Engineer: The target is a phage protein from Bacillales: MTMTNFKQKDFTSKGGKAYKFQFPGMRAASQISDRTKNKHGIPQEEKLGDEMMKHVIVQPKLSWDSFGDNKKEFNEVITAAYHFLEGVDEDEDEGEENGNDQ
The starting binder is a nanobody: QVQLVESGGGLVQAGGSLKVSCAASGRTLWSFYVAWFRQAPGKEREFVSGIRMFNETDYADSVKGRFTISRDNTKNTVSLQMDSLKPEDTAVYYCAAKENSLYPVYRPSKAEYWGQGTQVTVSS

Structure prediction before any mutation:
Amino acid sequence: MTMTNFKQKDFTSKGGKAYKFQFPGMRAASQISDRTKNKHGIPQEEKLGDEMMKHVIVQPKLSWDSFGDNKKEFNEVITAAYHFLEGVDEDEDEGEENGNDQ
Amino acid sequence: QVQLVESGGGLVQAGGSLKVSCAASGRTLWSFYVAWFRQAPGKEREFVSGIRMFNETDYADSVKGRFTISRDNTKNTVSLQMDSLKPEDTAVYYCAAKENSLYPVYRPSKAEYWGQGTQVTVSS
């Protein structure tokens, strides 16, 4: 059940690279939320990155080395995976980049 | 639900510095895009600076090099340090936030939460 029937999302970064996210199940999602916080309930960005790469981003298989020095790509992808995990993207009907087109 | 409260506004002479802060309650701002907007008399509300997860920051061209946005997750606050202030920086400064914004929020209509504003006045 965990590997085959949960919601997936395809995501393409601004840099053009494709990723696939998979919802890991409700209990796993809750455990991920708990593990990303320290004992005072404060979110830790390193733990979040690790959890997203391990449990939410299923293609490609990522590690901390996968991004090289491209912090913008790393931050974009981890943020997108986190929003997918939290279910918030399902309620959002538009991205927020288009303040100034040509 | 998030409530935002700005503080730190005031009167300062040109060339001076001021720090405005935005405190959030109800929810942590850690995963939000948080932005400062400002509105001068007779003008539209305009983007000043924003910050999101991993301390990714954005600045309007008119404030780059003079303003620094920062976040303190322990205090659940976002602050804007304003240096080299000019009379043109005189405005009401608003804290705004949007959950799930993968990209900067440049337009006021896209923000979900707003503070009440704090007045910054820069005299000649």
Where does it sit?

Analyst: On a largely helical site. Numbering each chain sequentially, the nanobody's CDR1 lies against target Pro43, Leu48 and Tyr82, CDR2 meets Glu45 and the helix around Asn75, and CDR3 reaches from Phe11 and Lys14 to His83, Val88 and an acidic tail. All structures and binding effects here are computed, not measured.

Engineer: What does Phe54Leu/Ser101Ile/Pro104Lys do to the nanobody?

Analyst: Predicted affinity decreases, and the mutant cannot be placed reliably. In CDR2, Phe54 rests against target Glu45, Phe74, Asn75 and Ile78, a patch leucine may fill less well. In CDR3, Ser101 only grazes target His83 and Pro104 has no lasting contact. Any of these edits could be responsible.

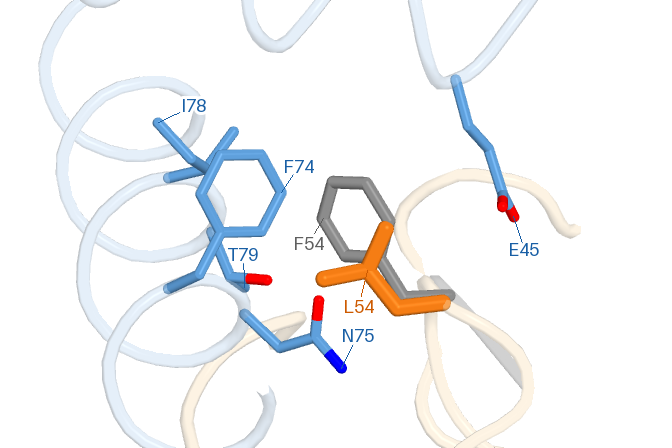
Phe54Leu laid onto the earlier pose near target Glu45, Phe74, Asn75 and Ile78, with the old side chain gray, the new orange and target residues blue. Each close-up shows one of several predicted models, with close polar atoms joined by dashes; some don't hold up in repeat predictions, and the text doesn't count them.

Engineer: And Glu99Leu, in CDR3?

Analyst: It scores about level with the start, which remains the running best. Glutamate brushes target Val88, and leucine brushes Val88 and His83, apparently too lightly for its hydrophobicity to matter.

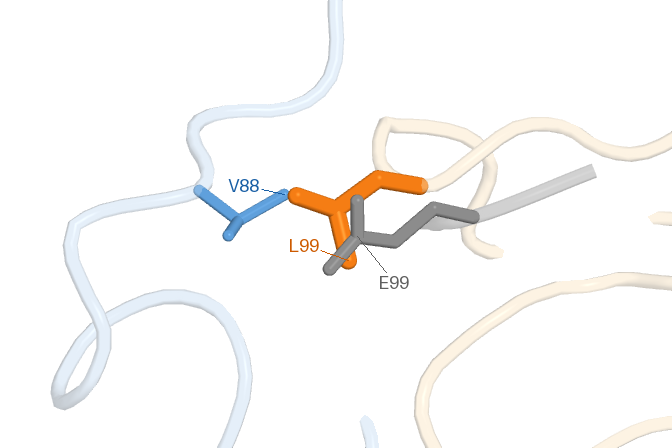
Glu99Leu beside target Val88.

Engineer: What about Leu102Gly/Arg107Asp/Lys110Ala, all in CDR3?

Analyst: This mutant is expected to reduce affinity, and its pose is uncertain. It removes Leu102's hydrophobic contact with target Phe11, Thr79 and Ala80, and Lys110's salt bridge to Glu94. It also puts an acid where Arg107 skims target Glu96. Each is a plausible cost, but they cannot be separated.

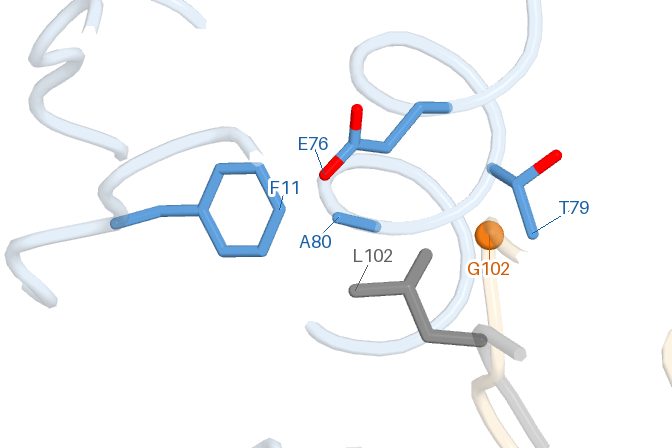
Leu102Gly with target Phe11, Glu76, Thr79 and Ala80.

Engineer: How does Glu99Tyr/Tyr103Glu/Arg107Gln fare?

Analyst: Predicted affinity increases, making this the running best. Tyr99 settles against target Val88. Tyr103 lay against target Lys14 and hydrogen-bonded to Glu76, whereas Glu103 forms a salt bridge with Lys14. Gln107 makes no lasting contact. The pose shifts too: binder Ser101 gains hydrogen bonds to target His83, while Asn100 loosens from Val88. No single edit can take the credit.

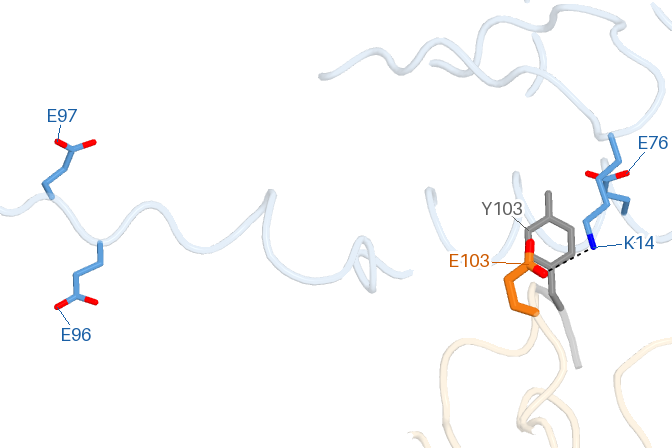
Tyr103Glu with target Lys14, Glu76, Glu96 and Glu97.

Engineer: On that background, what does Lys98Arg do?

Analyst: It is expected to enhance affinity and is carried forward. Neither side chain at this CDR3 position holds a contact with the target in these poses, and binder Met53 loses one with target Thr79. The contacts don't explain the gain, though arginine might support the loop's shape.

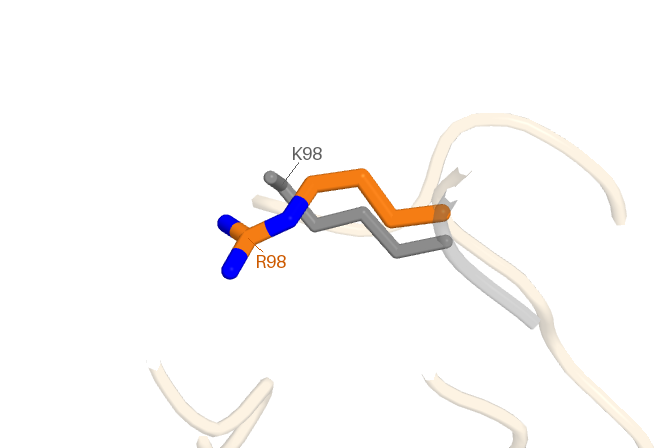
Lys98Arg, with no target residue close enough to draw.

Engineer: What if Gln107Arg restores the original residue?

Analyst: Predicted affinity is essentially unchanged, so Gln107 stays. Neither residue engages the target steadily, which probably explains the tolerance.

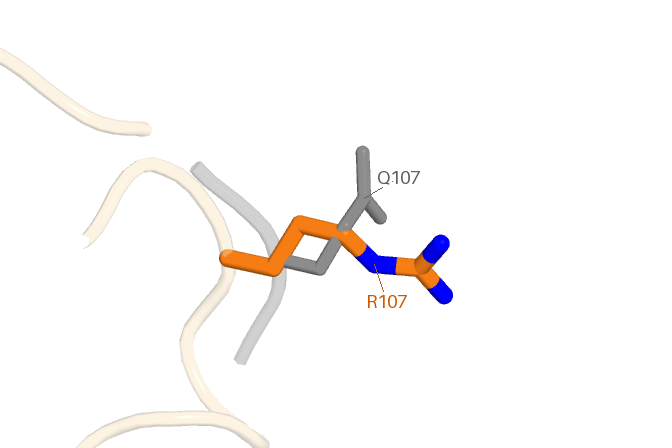
Gln107Arg, with no target residue near enough to show.

Engineer: And Tyr99Trp/Asn100Tyr/Ser101Tyr?

Analyst: It scores far below the running best, with a shifted pose. Position 99 trades target His83 and Val88 for Glu86. Tyr100 leans on His83 and Glu90, where asparagine made only glancing contacts. Tyr101 merely skims Thr79 and His83, losing serine's hydrogen bonds to the histidine. Adjacent large rings may be too bulky here, though none is tested alone.

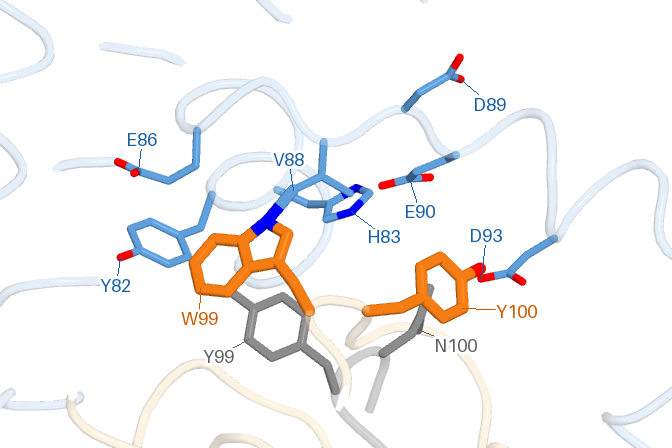
Asn100Tyr and Tyr99Trp near target His83, Glu86, Val88 and Glu90.

Engineer: What happens with the reversion Glu103Tyr?

Analyst: Little changes in predicted affinity, and Glu103 is kept. The salt bridge to target Lys14 gives way to tyrosine resting against Lys14 and Asp93, and binder Met53 regains Thr79. These contacts may compensate, so the salt bridge appears dispensable.

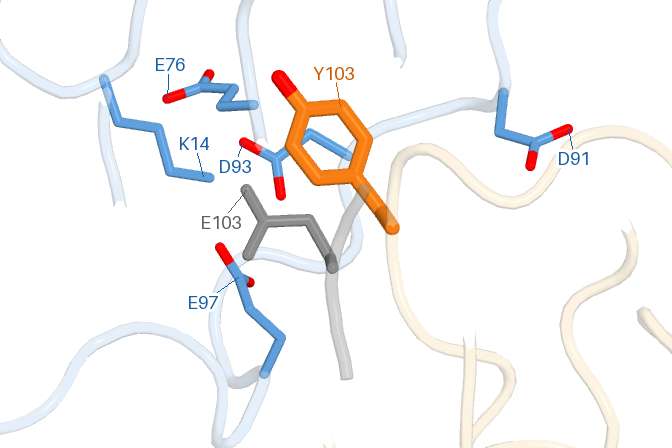
Glu103Tyr with target Lys14, Glu76 and Asp93.

Engineer: How about Ser31Leu, in CDR1?

Analyst: Predicted affinity decreases sharply. Both residues contact target Tyr82, but with leucine present, binder Tyr99 loses its contact with His83. The larger side chain may crowd a spot that serine fits snugly.

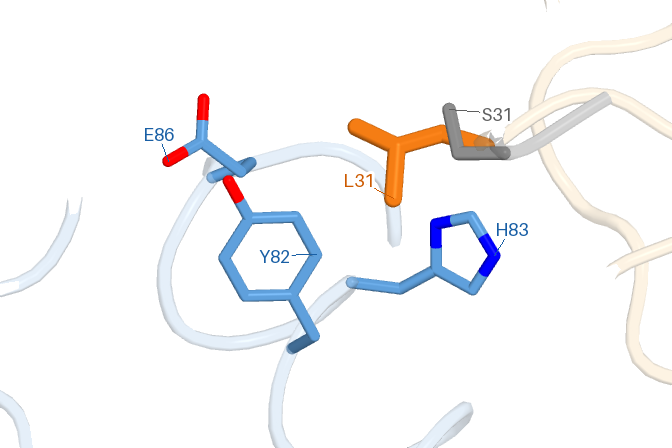
Ser31Leu beside target Tyr82, His83 and Glu86.

Engineer: And Tyr99Gly?

Analyst: This mutant falls far below the running best in predicted affinity and has no dependable pose. Glycine removes the side chain lying against target His83 and Val88, and may also make CDR3 too flexible.

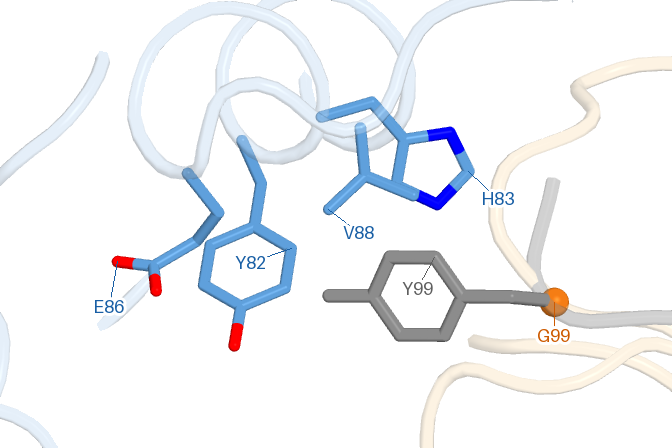
Tyr99Gly near target Tyr82, His83, Glu86 and Val88.

Engineer: What does Glu56Thr do in CDR2?

Analyst: It is expected to reduce affinity. Glu56 rests against target Asn75 and hydrogen-bonds to it, while threonine hardly reaches it, presumably being too short. Binder Met53 picks up Thr79 again, which seems not to compensate.

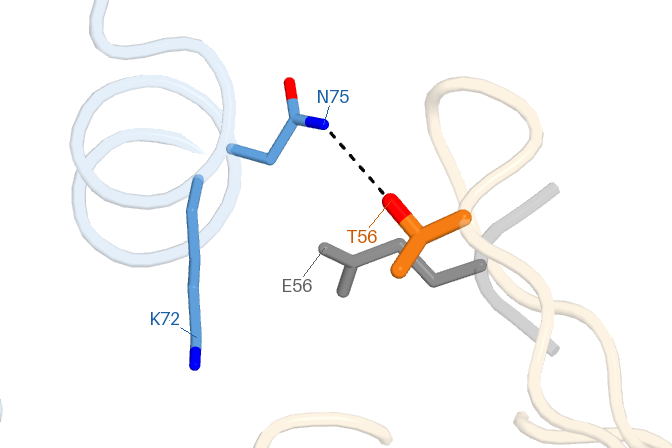
Glu56Thr with target Lys72 and Asn75.

Engineer: And next door, Asn55Ser?

Analyst: It scores about the same as the running best and is not adopted. Both small polar residues only graze target Glu45, so there is seemingly little to gain or lose.

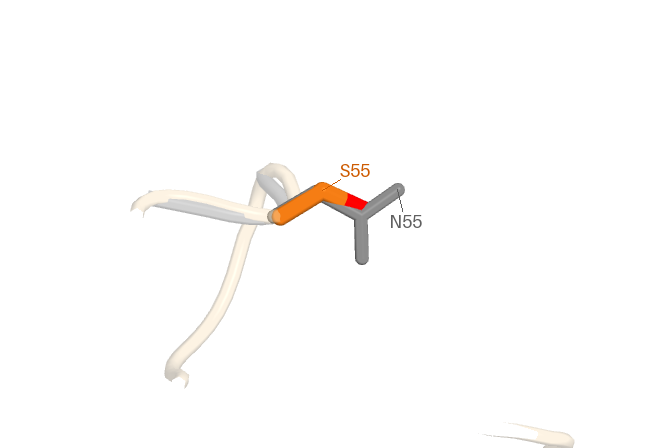
Asn55Ser, with no target residue within drawing range.

Engineer: What about Tyr99Glu, returning to the starting residue?

Analyst: It scores above the running best and replaces it. Glutamate keeps the contact with target Val88 and gives up the one with His83, so the contacts offer no clear reason for the gain. The ring is evidently unnecessary, although the glycine result suggests that having a side chain here matters.

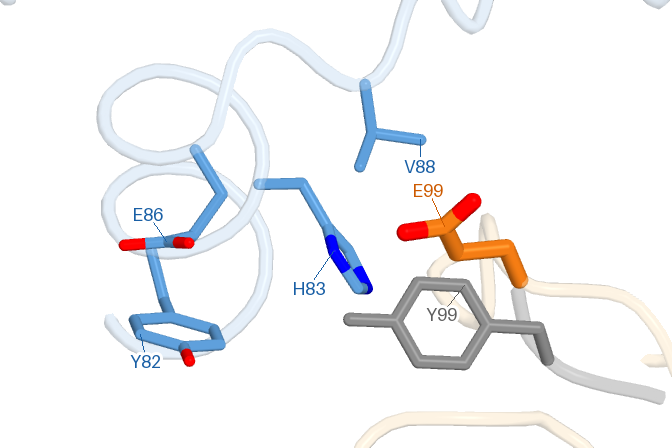
Tyr99Glu near target Tyr82, His83, Glu86 and Val88.

Engineer: How does Glu103Trp do?

Analyst: It is expected to reduce affinity greatly. Tryptophan lies against target Lys14 without the salt bridge, and the pose shifts. Since tyrosine was tolerated earlier, the lost charge is an unlikely explanation by itself. Tryptophan's greater bulk is more plausible.

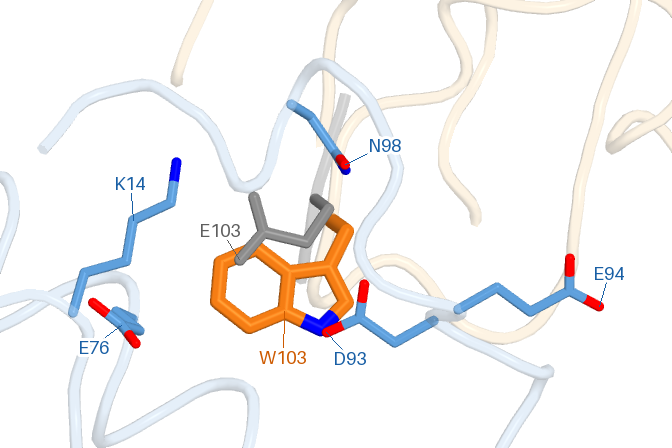
Glu103Trp with target Lys14, Glu76, Asp93 and Glu94.

Engineer: And Leu102Phe?

Analyst: Predicted affinity decreases steeply. Leucine nestles among target Phe11, Thr79 and Ala80, whereas phenylalanine keeps only Ala80 of these and meets His83. The flat ring probably fits this hydrophobic recess less well than a compact, branched chain.

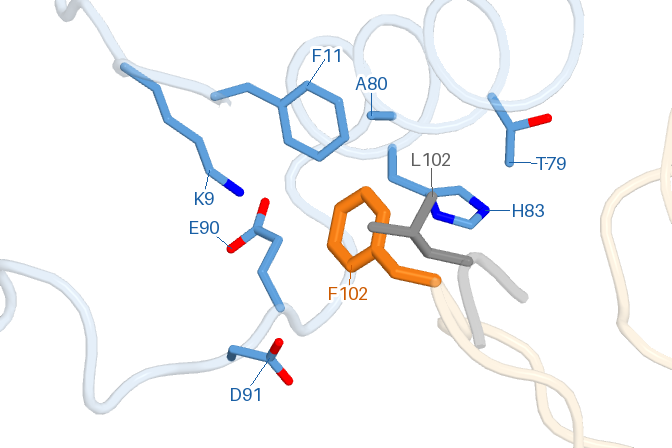
Leu102Phe among target Phe11, Thr79, Ala80 and His83.

Engineer: What about Glu99Asp/Leu102Glu/Glu112Asp?

Analyst: The mutant scores far below the running best, and its placement is unreliable. It shortens the side chain touching target Val88, puts a charge where Leu102 meets Phe11, Thr79 and Ala80, and trims CDR3's Glu112, which has no stable contact. The charge at 102 is the chemical suspect, but its effect is not isolated.

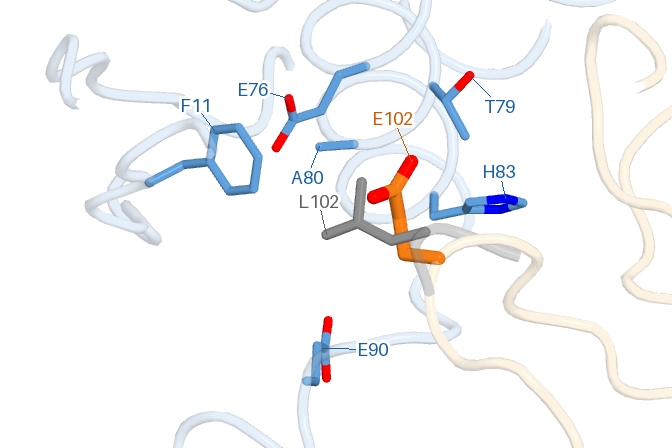
Leu102Glu with target Phe11, Glu76, Thr79 and Ala80.

Engineer: Which design is best overall?

Analyst: The one carrying Lys98Arg/Tyr103Glu/Arg107Gln: QVQLVESGGGLVQAGGSLKVSCAASGRTLWSFYVAWFRQAPGKEREFVSGIRMFNETDYADSVKGRFTISRDNTKNTVSLQMDSLKPEDTAVYYCAARENSLEPVYQPSKAEYWGQGTQVTVSS
It scores far above the start, and its interface is predicted with confidence. Reversing the edit at 103 or 107 singly made little difference, so the gain cannot be pinned on either.

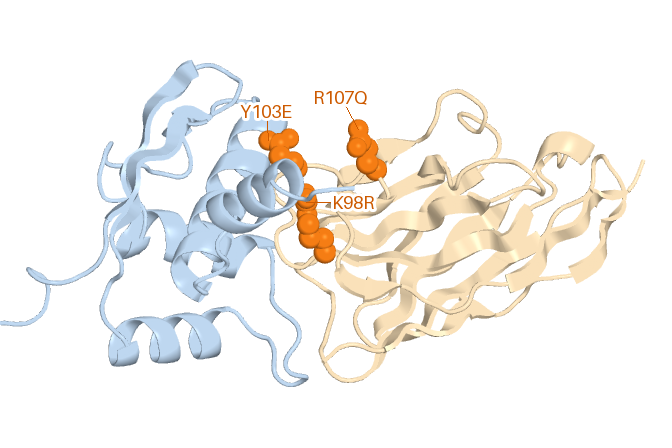
The final complex, with the target pale blue, the binder pale orange and side chains that differ from the start as orange spheres.

Engineer: So what does this target want from a binder?

Analyst: The predictions favor close fit over added bulk. On the binder, that means leucine at 102 against target Phe11, Thr79 and Ala80, a small serine at 31 against Tyr82, and glutamate at 56 to reach Asn75. They favor glutamate at 99 beside target Val88, glutamate or tyrosine at 103 beside Lys14, and arginine at 98.

The modelled interface also rests on binder Trp30 against target Pro43, Leu48 and Tyr82, Met53 against Thr79 and Tyr82, Phe54 against Phe74 and Ile78, Ser101 hydrogen-bonding to His83, and Lys110 pairing with Glu97, though none of these is edited alone. Positions 55 and 107 tolerate the swaps tried. The predictions argue against leucine at 31, threonine at 56, glycine at 99, phenylalanine at 102, tryptophan at 103, and a run of large rings across 99 to 101.